The target is the bacterial copper-sensing transcriptional repressor CsoR.

Target sequence: MDRKEALQYLKTARGQTDAVIKMVEGGKYCIDISKQILACIALLKKANVNILNSHLQSCVKKAISSRDGEDIERKLKELAEIIEYLNKVL

Starting minibinder sequence: SSGSEELEAEIARRSRRIKRGNIKVIRRFIRLIRQLRRDPGSRALKAQIRRANRVWQALIREQNEVRSLQ

The two are predicted to dock like this:
């Protein structure tokens, strides 16, 4: 599972942040600026979830495919950590 | 505006539903994975984990939709 989706969200957020900087410099209305800032925050949150979920998907796939009990245990511990972290950031 | 308040209320309702669903799926993942550790060859447990994962993916998509409304 690659991270192309997260990269796209991050690149879009970067471009929108640049646009917001120009709005601030141009003295645009505060609510219009705030709405664009919130849009950037949403994109960054989507990127964060995509990164964590991509790793979770990799762990799930590897755990299902494994027949080695020690390997499964290592993947399960990692998965539990990711799931607990995702629950905090969701 | 009355329309804005209705939208905010709908976002809040969907967000609470999604959060409850996340908790349920997370608990199910943990339980199933612990069982799989004890029975690594179980096709039934692997199938259940795949189903839980599909529910999880649907919740993530819905969360992203709700974020787009804000």
């Amino acid at each position: 599972m690659d991270r192309k989706e997260a990269l796209q969200y991050l690149k879009t957020a970067r471009g929108q942040t640049d646009a917001v900087i120009k709005m601030v410099e141009g003295g645009k209305y505060c609510i219009d600026i705030s709405k664009q800032i919130l849009a950037c925050i949403a994109l960054l949150k989507k990127a964060n979830v995509n990164i964590l979920n991509s790793h979770l998907q990799s762990c799930v796939k590897k755990a299902i495919s494994s027949r080695d009990g020690e390997d499964i245990e290592r993947k399960l511990k990692e998965l539990a950590e990711i799931i607990e972290y995702l629950n905090k950031v969701l | 505006s009355s329309g804005s308040e209705e939208l905010e209320a709908e976002i809040a309702r969907r967000s609470r539903r999604i959060k409850r669903g996340n908790i349920k799926v997370i608990r199910r993942f943990i339980r199933l994975i612990r069982q799989l550790r004890r029975d690594p060859g179980s096709r039934a447990l692997k199938a259940q984990i795949r189903r839980a994962n599909r529910v999880w993916q649907a919740l993530i998509r819905e969360q992203n939709e709700v974020r787009s409304l804000q």

All structures and binding effects here are computed estimates, which only experiments could confirm.

R50A shortens an arginine on binder helix 2 that rests against target I64. Compared with the starting design, the variant is predicted to bind worse. No reliable bound structure emerges, so lost cover over I64 is only a possible cause. The start remains the current lead.

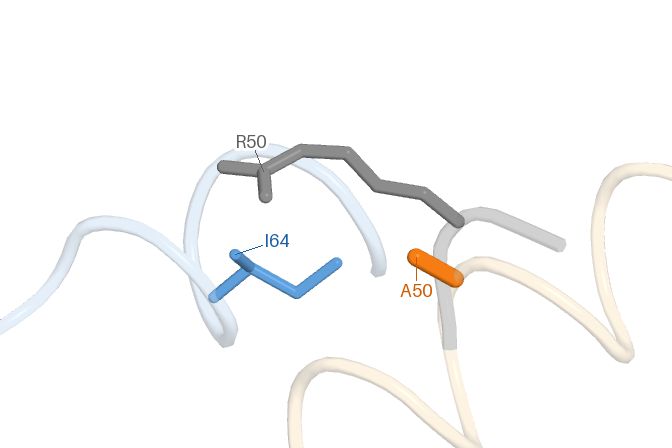
R50A beside target I64, with the old side chain in gray, the new one in orange and target residues in blue. Each close-up shows one of several predicted models, with close polar atoms joined by dashes; only those that persist from model to model count as bonds in the text.

P40Y replaces a proline in the binder's loop that touches target I72. In models of the complex, the variant binds less favorably than the current lead and is dropped. Its placement is uncertain. Proline may shape the turn between the helices in a way that tyrosine cannot.

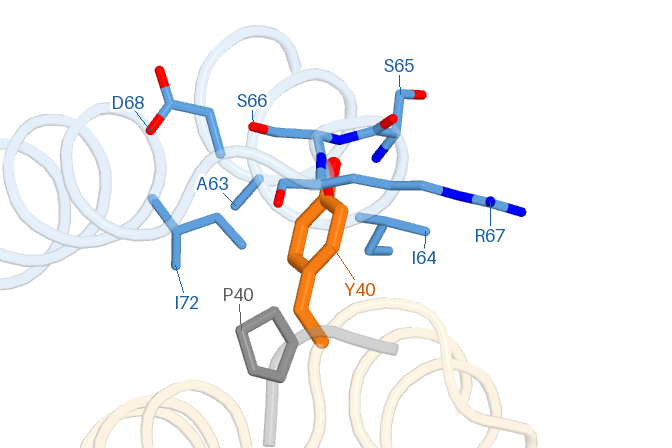
P40Y laid onto the earlier design's pose, near target I64, S66, D68 and I72.

I30R changes a helix 1 isoleucine that has no lasting contact with the target. As a result, predicted affinity increases greatly, and the variant becomes the current lead. R30 forms a salt bridge with target E84, and this charge pairing likely drives the gain. Binder I33 and L36 also pick up target A80 and L76, respectively. Against that, binder R37 nears the like-charged target K77, and binder K46 loses a hydrogen bond to the backbone of target I64.

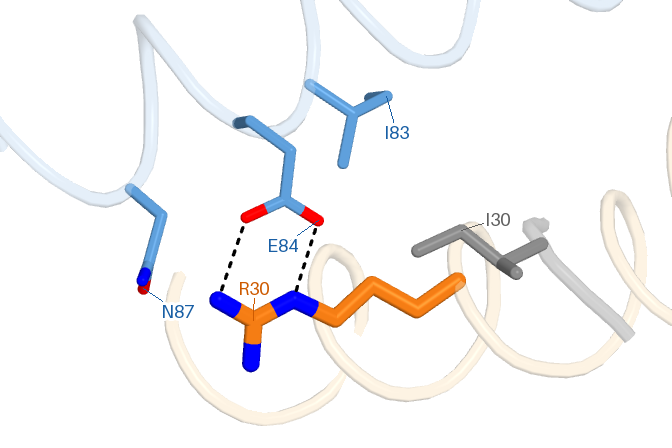
I30R with target I83, E84 and N87.

I33L and R50W come together. Binder I33, on helix 1, lies against target L76, L79 and A80, while R50 meets target I64. Affinity is estimated to be lower than that of the current lead, so neither edit is kept. L33 loses A80, and W50 adds target V60. Either new shape could fit poorly, despite the extra hydrophobic contact from tryptophan.

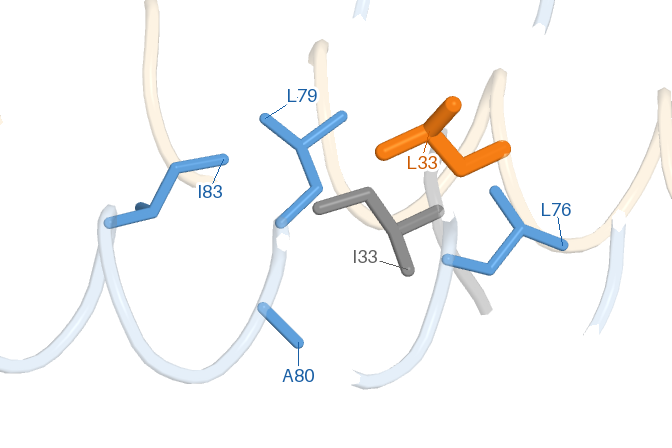
I33L with target L76, L79, A80 and I83.

I26M and R37Y both alter helix 1. I26 touches target L86 and N87, while R37 contacts target L76 and forms a salt bridge with E73, near K77. Set against the current lead, the variant has far worse predicted binding and is discarded. The model cannot place it reliably, so contacts do not show which edit is responsible.

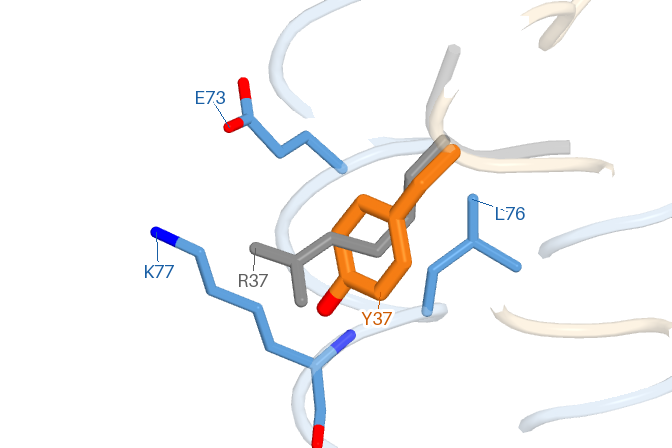
R37Y with target E73, L76 and K77.

I49V trims one carbon from a helix 2 residue that meets target I64. In the modelled complex, the variant binds about as favorably as the current lead, which keeps I49. Valine still reaches I64, suggesting that either branched hydrophobic side chain serves.

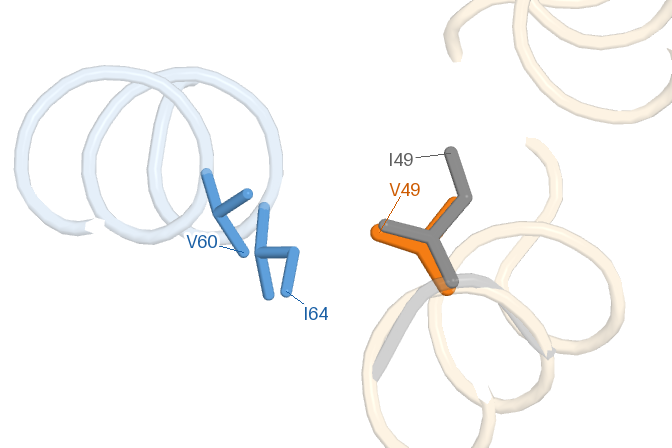
I49V with target V60 and I64.

S68A removes a hydroxyl near the end of helix 2 that hydrogen-bonds to target K46. Predicted affinity holds, and the current lead stays. A68 makes no persistent contact, while binder R30 gains one with target I83. The serine's bond seems to be worth little, perhaps because water competes for it.

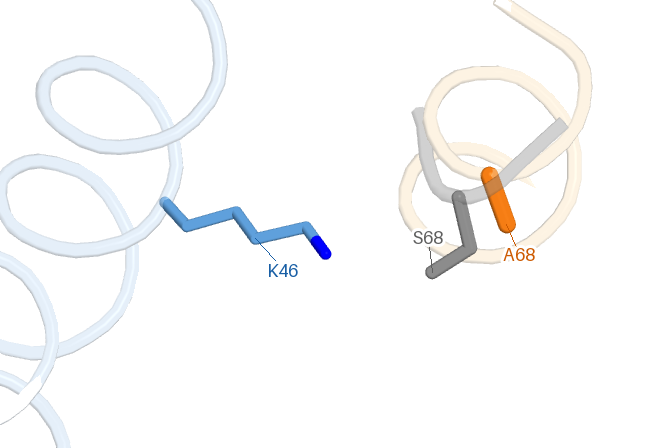
S68A beside target K46.

N53W replaces a helix 2 asparagine that hydrogen-bonds to target Q57 and touches target V60. The variant's estimated affinity is below that of the current lead, so the asparagine stays. Tryptophan contacts target L56, Q57 and V60, but the hydrogen bond disappears, and binder Q57 loses touch with target Q57. A small polar partner probably suits this glutamine better than a large ring does.

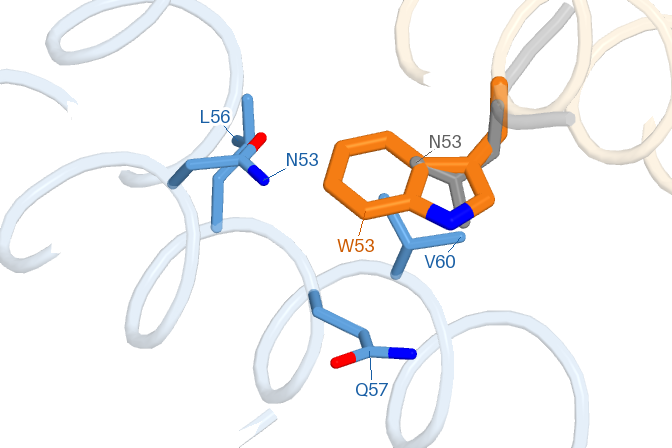
N53W with target N53, L56, Q57 and V60.

R37Q removes the charge from the binder arginine that pairs with target E73 and lies by L76 and K77. Its computed binding is judged equivalent to the current lead's, and R37 is retained. Glutamine keeps only the L76 contact. Losing the attraction to E73 may be offset by losing the repulsion from K77.

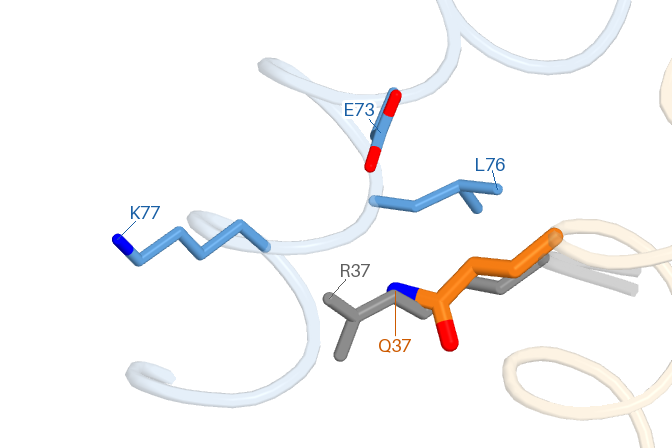
R37Q with target E73, L76 and K77.

K46V changes a lysine on binder helix 2 that leans on target I64 and hydrogen-bonds to the backbone of target S66. In models, the variant binds less favorably than the current lead and is set aside. Valine still touches I64 but cannot make the bond, and binder I49 loses I64. Lysine's reach and polar tip probably help secure this end of the interface.

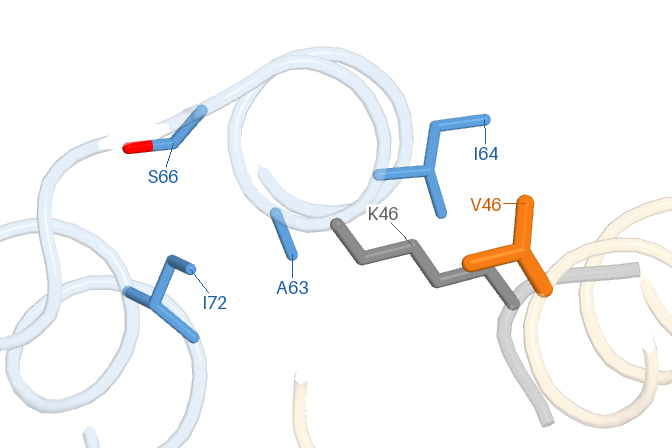
K46V with target A63, I64, S66 and I72.

S68E puts an acid in place of the binder serine bonded to target K46. Expected affinity is about unchanged, and the edit is not carried forward. E68 forms a salt bridge with that lysine, while binder R67 loses target K45 and binder R37 moves away from target K77. Together with S68A, this suggests that position 68 has little influence.

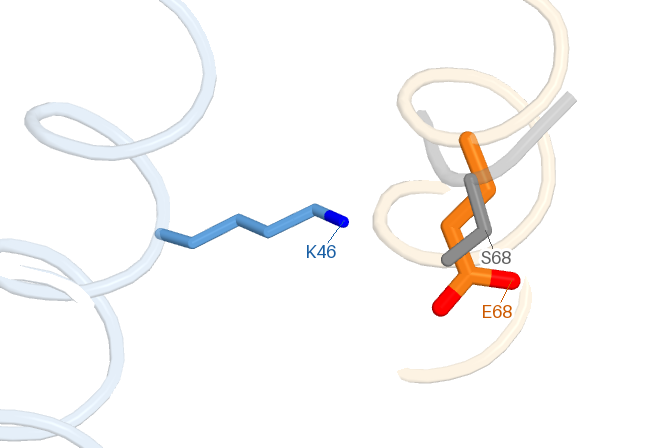
S68E beside target K46.

R30I and I33V replace the binder arginine paired with target E84 and the isoleucine against target L76, L79 and A80. Affinity is estimated to be far lower than that of the current lead, which stands. I30 only grazes target I83, and V33 loses A80. Binder K46 and W56 also lose their links to target S66 and L56, respectively. Given the I30R result, the missing salt bridge is a likely cause, though valine's share is unknown.

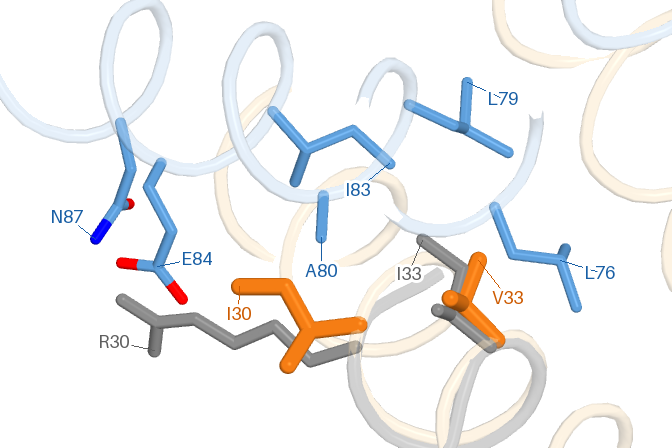
I33V and R30I with target L76, L79, A80, I83 and E84.

R37M and K46Y replace two charged binder residues, the first contacting target E73 and L76, the second target I64 and the S66 backbone. Predicted binding is judged far worse than the current lead's, and both edits are dropped. There is no dependable structure to inspect. The earlier single edits hint that the lysine is the greater loss, but this pair cannot establish it.

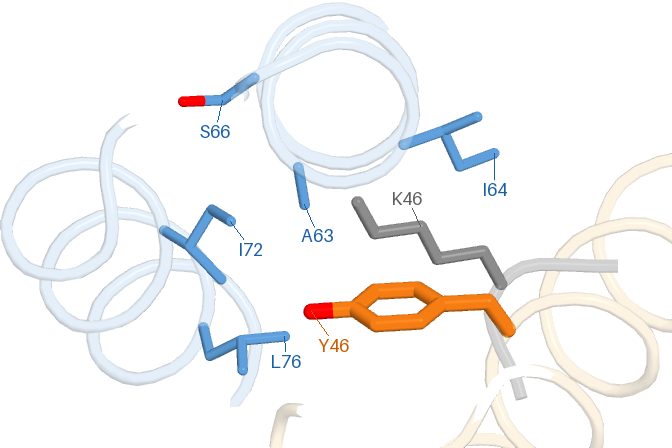
K46Y with target I64, S66, I72 and L76.

I33G removes the helix 1 side chain that lies against target L76, L79 and A80. In the modelled complex, the variant binds more favorably than the current lead and takes its place. Glycine only brushes target E73 and L76. Elsewhere, binder K19 bonds to the backbone of target N87, binder N22 meets N87, and binder R30 reaches A80. Binder I26 and L36 lose N87 and L76, respectively, and binder R37 clears target K77. Although glycine usually destabilizes a helix, the space it leaves may let helix 1 settle into a better position.

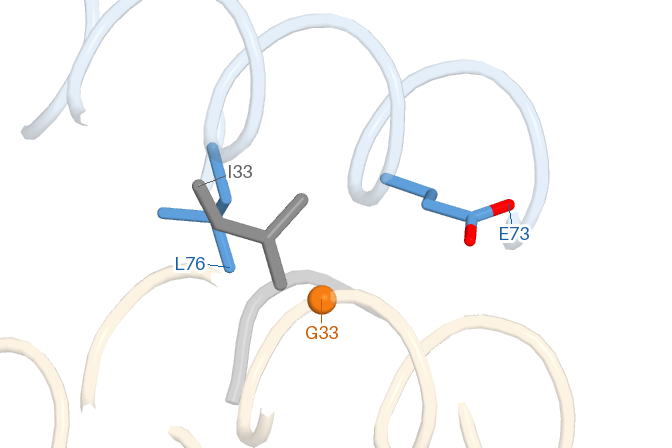
I33G near target E73 and L76, with the old binder laid onto the new pose.

G33Y and R34K alter neighbors on helix 1. Both old residues skim target E73, and G33 also skims L76. As a result of the pair, predicted affinity decreases sharply, and the current lead is kept. Y33 presses against target E73, L76 and K77, K34 has no stable partner, and binder R30 loses target A80. Helix 2 gains contacts with target V49 and K46, evidently without compensating. The ring may prop helix 1 out of position, though its effect is not isolated.

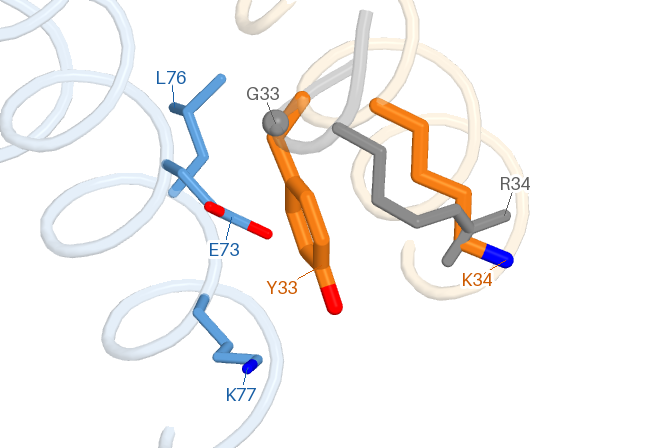
G33Y and R34K with target E73, L76 and K77.

I23R and R67L change one residue on each binder helix, where I23 lightly touches target N87 and R67 lightly touches target L90. Affinity is estimated to be higher than that of the current lead, and both edits are carried forward. R23 still only grazes N87, whereas L67 settles against target K45 and K46, plausibly along their hydrocarbon stems. Binder K19 adds a backbone hydrogen bond to N87, and binder N22 and Q63 gain target I83 and L90, respectively. The leucine offers the more visible explanation, but either edit could contribute.

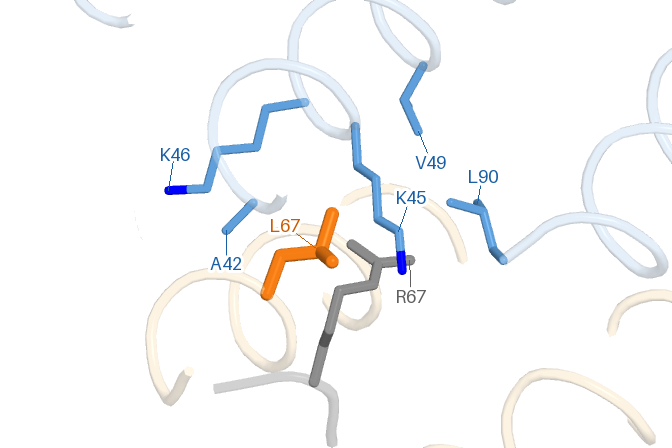
R67L with target A42, K45, K46, V49 and L90.

Q63K changes the helix 2 glutamine that rests on target L90. Compared with the current lead, its predicted binding is equivalent, so Q63 stays. Lysine keeps the contact and hydrogen-bonds to the L90 backbone, while binder K19 loses its own bond there. One bond appears simply to replace the other.

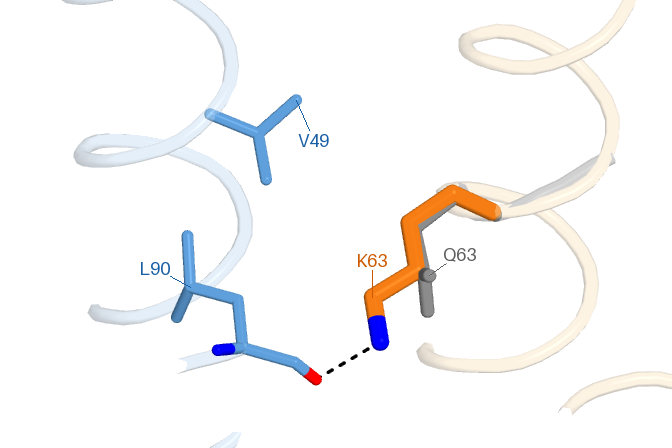
Q63K with target V49 and L90.

I26A shrinks a helix 1 residue that now sits against target I83 and E84. In models, the variant binds about as favorably as the current lead and is not adopted. Alanine keeps both contacts and adds target A80, while binder V25 reaches I83. A closer approach may make up for the smaller side chain.

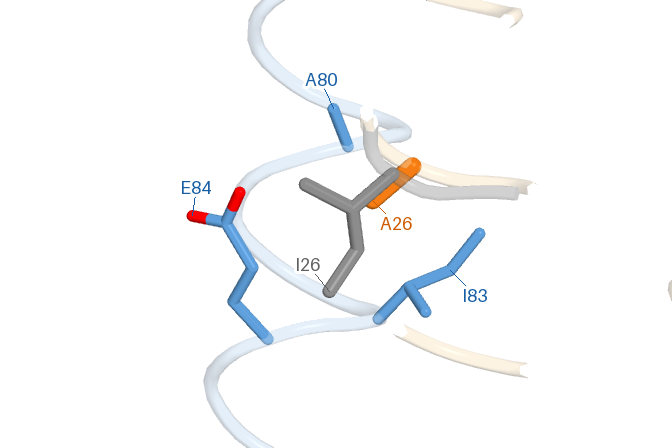
I26A with target A80, I83 and E84.

K19M and W56A are made together. Binder K19 hydrogen-bonds with target N87 and L90, while W56, on helix 2, bonds to target N53 and lies against L56, I83 and L86. Predicted affinity holds, and the current lead is unchanged. M19 keeps its packing and its own backbone's bond to N87 but loses the bonds to the target backbone. A56 scarcely reaches I83, and binder I26 gains target A80. The contacts do not explain why these losses cost so little.

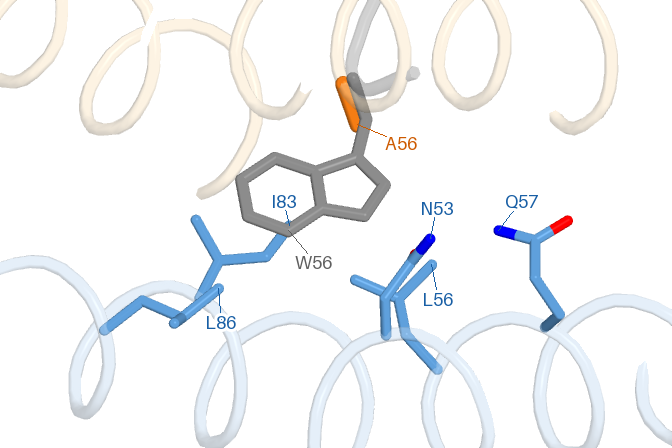
W56A with target N53, L56, Q57, I83 and L86.

The best design overall carries I23R, I30R, I33G and R67L. It is predicted to bind far better than the start, and its interface is modelled with confidence.

Final sequence: SSGSEELEAEIARRSRRIKRGNRKVIRRFRRLGRQLRRDPGSRALKAQIRRANRVWQALIREQNEVLSLQ

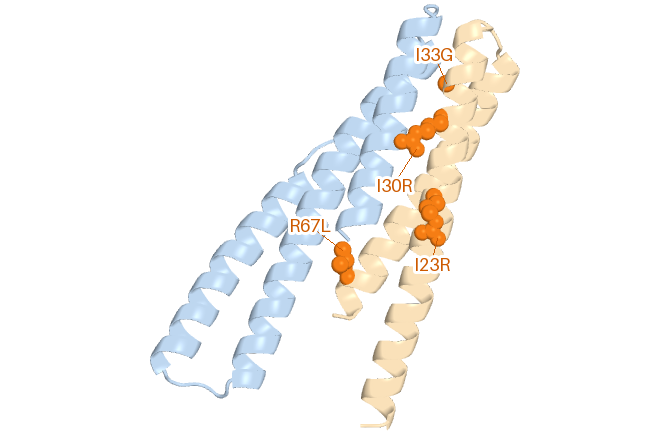
The whole final complex, with the target in pale blue, the binder in pale orange and the side chains that differ from the start as orange spheres.

On binder helix 1, the predictions favor arginine at 30, opposite target E84, and glycine at 33, where the absence of a side chain seems to let binder K19 and N22 engage target N87. In the loop, they prefer proline at 40 to tyrosine. On helix 2, they favor lysine at 46 and arginine at 50 around target I64, and asparagine at 53 to bond with target Q57. Leucine at 67, against target K45 and K46, is favored in combination with arginine at 23.

The binder tolerates alanine at 26, glutamine at 37, valine at 49, lysine at 63, alanine or glutamate at 68, and the K19M and W56A pair, all without predicted gain. The models argue against giving up the E84 salt bridge or binder K46's hydrogen bonding to the target backbone. They also advise caution with new aromatic rings: every variant placing one at 33, 37, 40, 46, 50 or 53, alone or with another edit, is predicted to bind worse, even where the ring touches more of the target.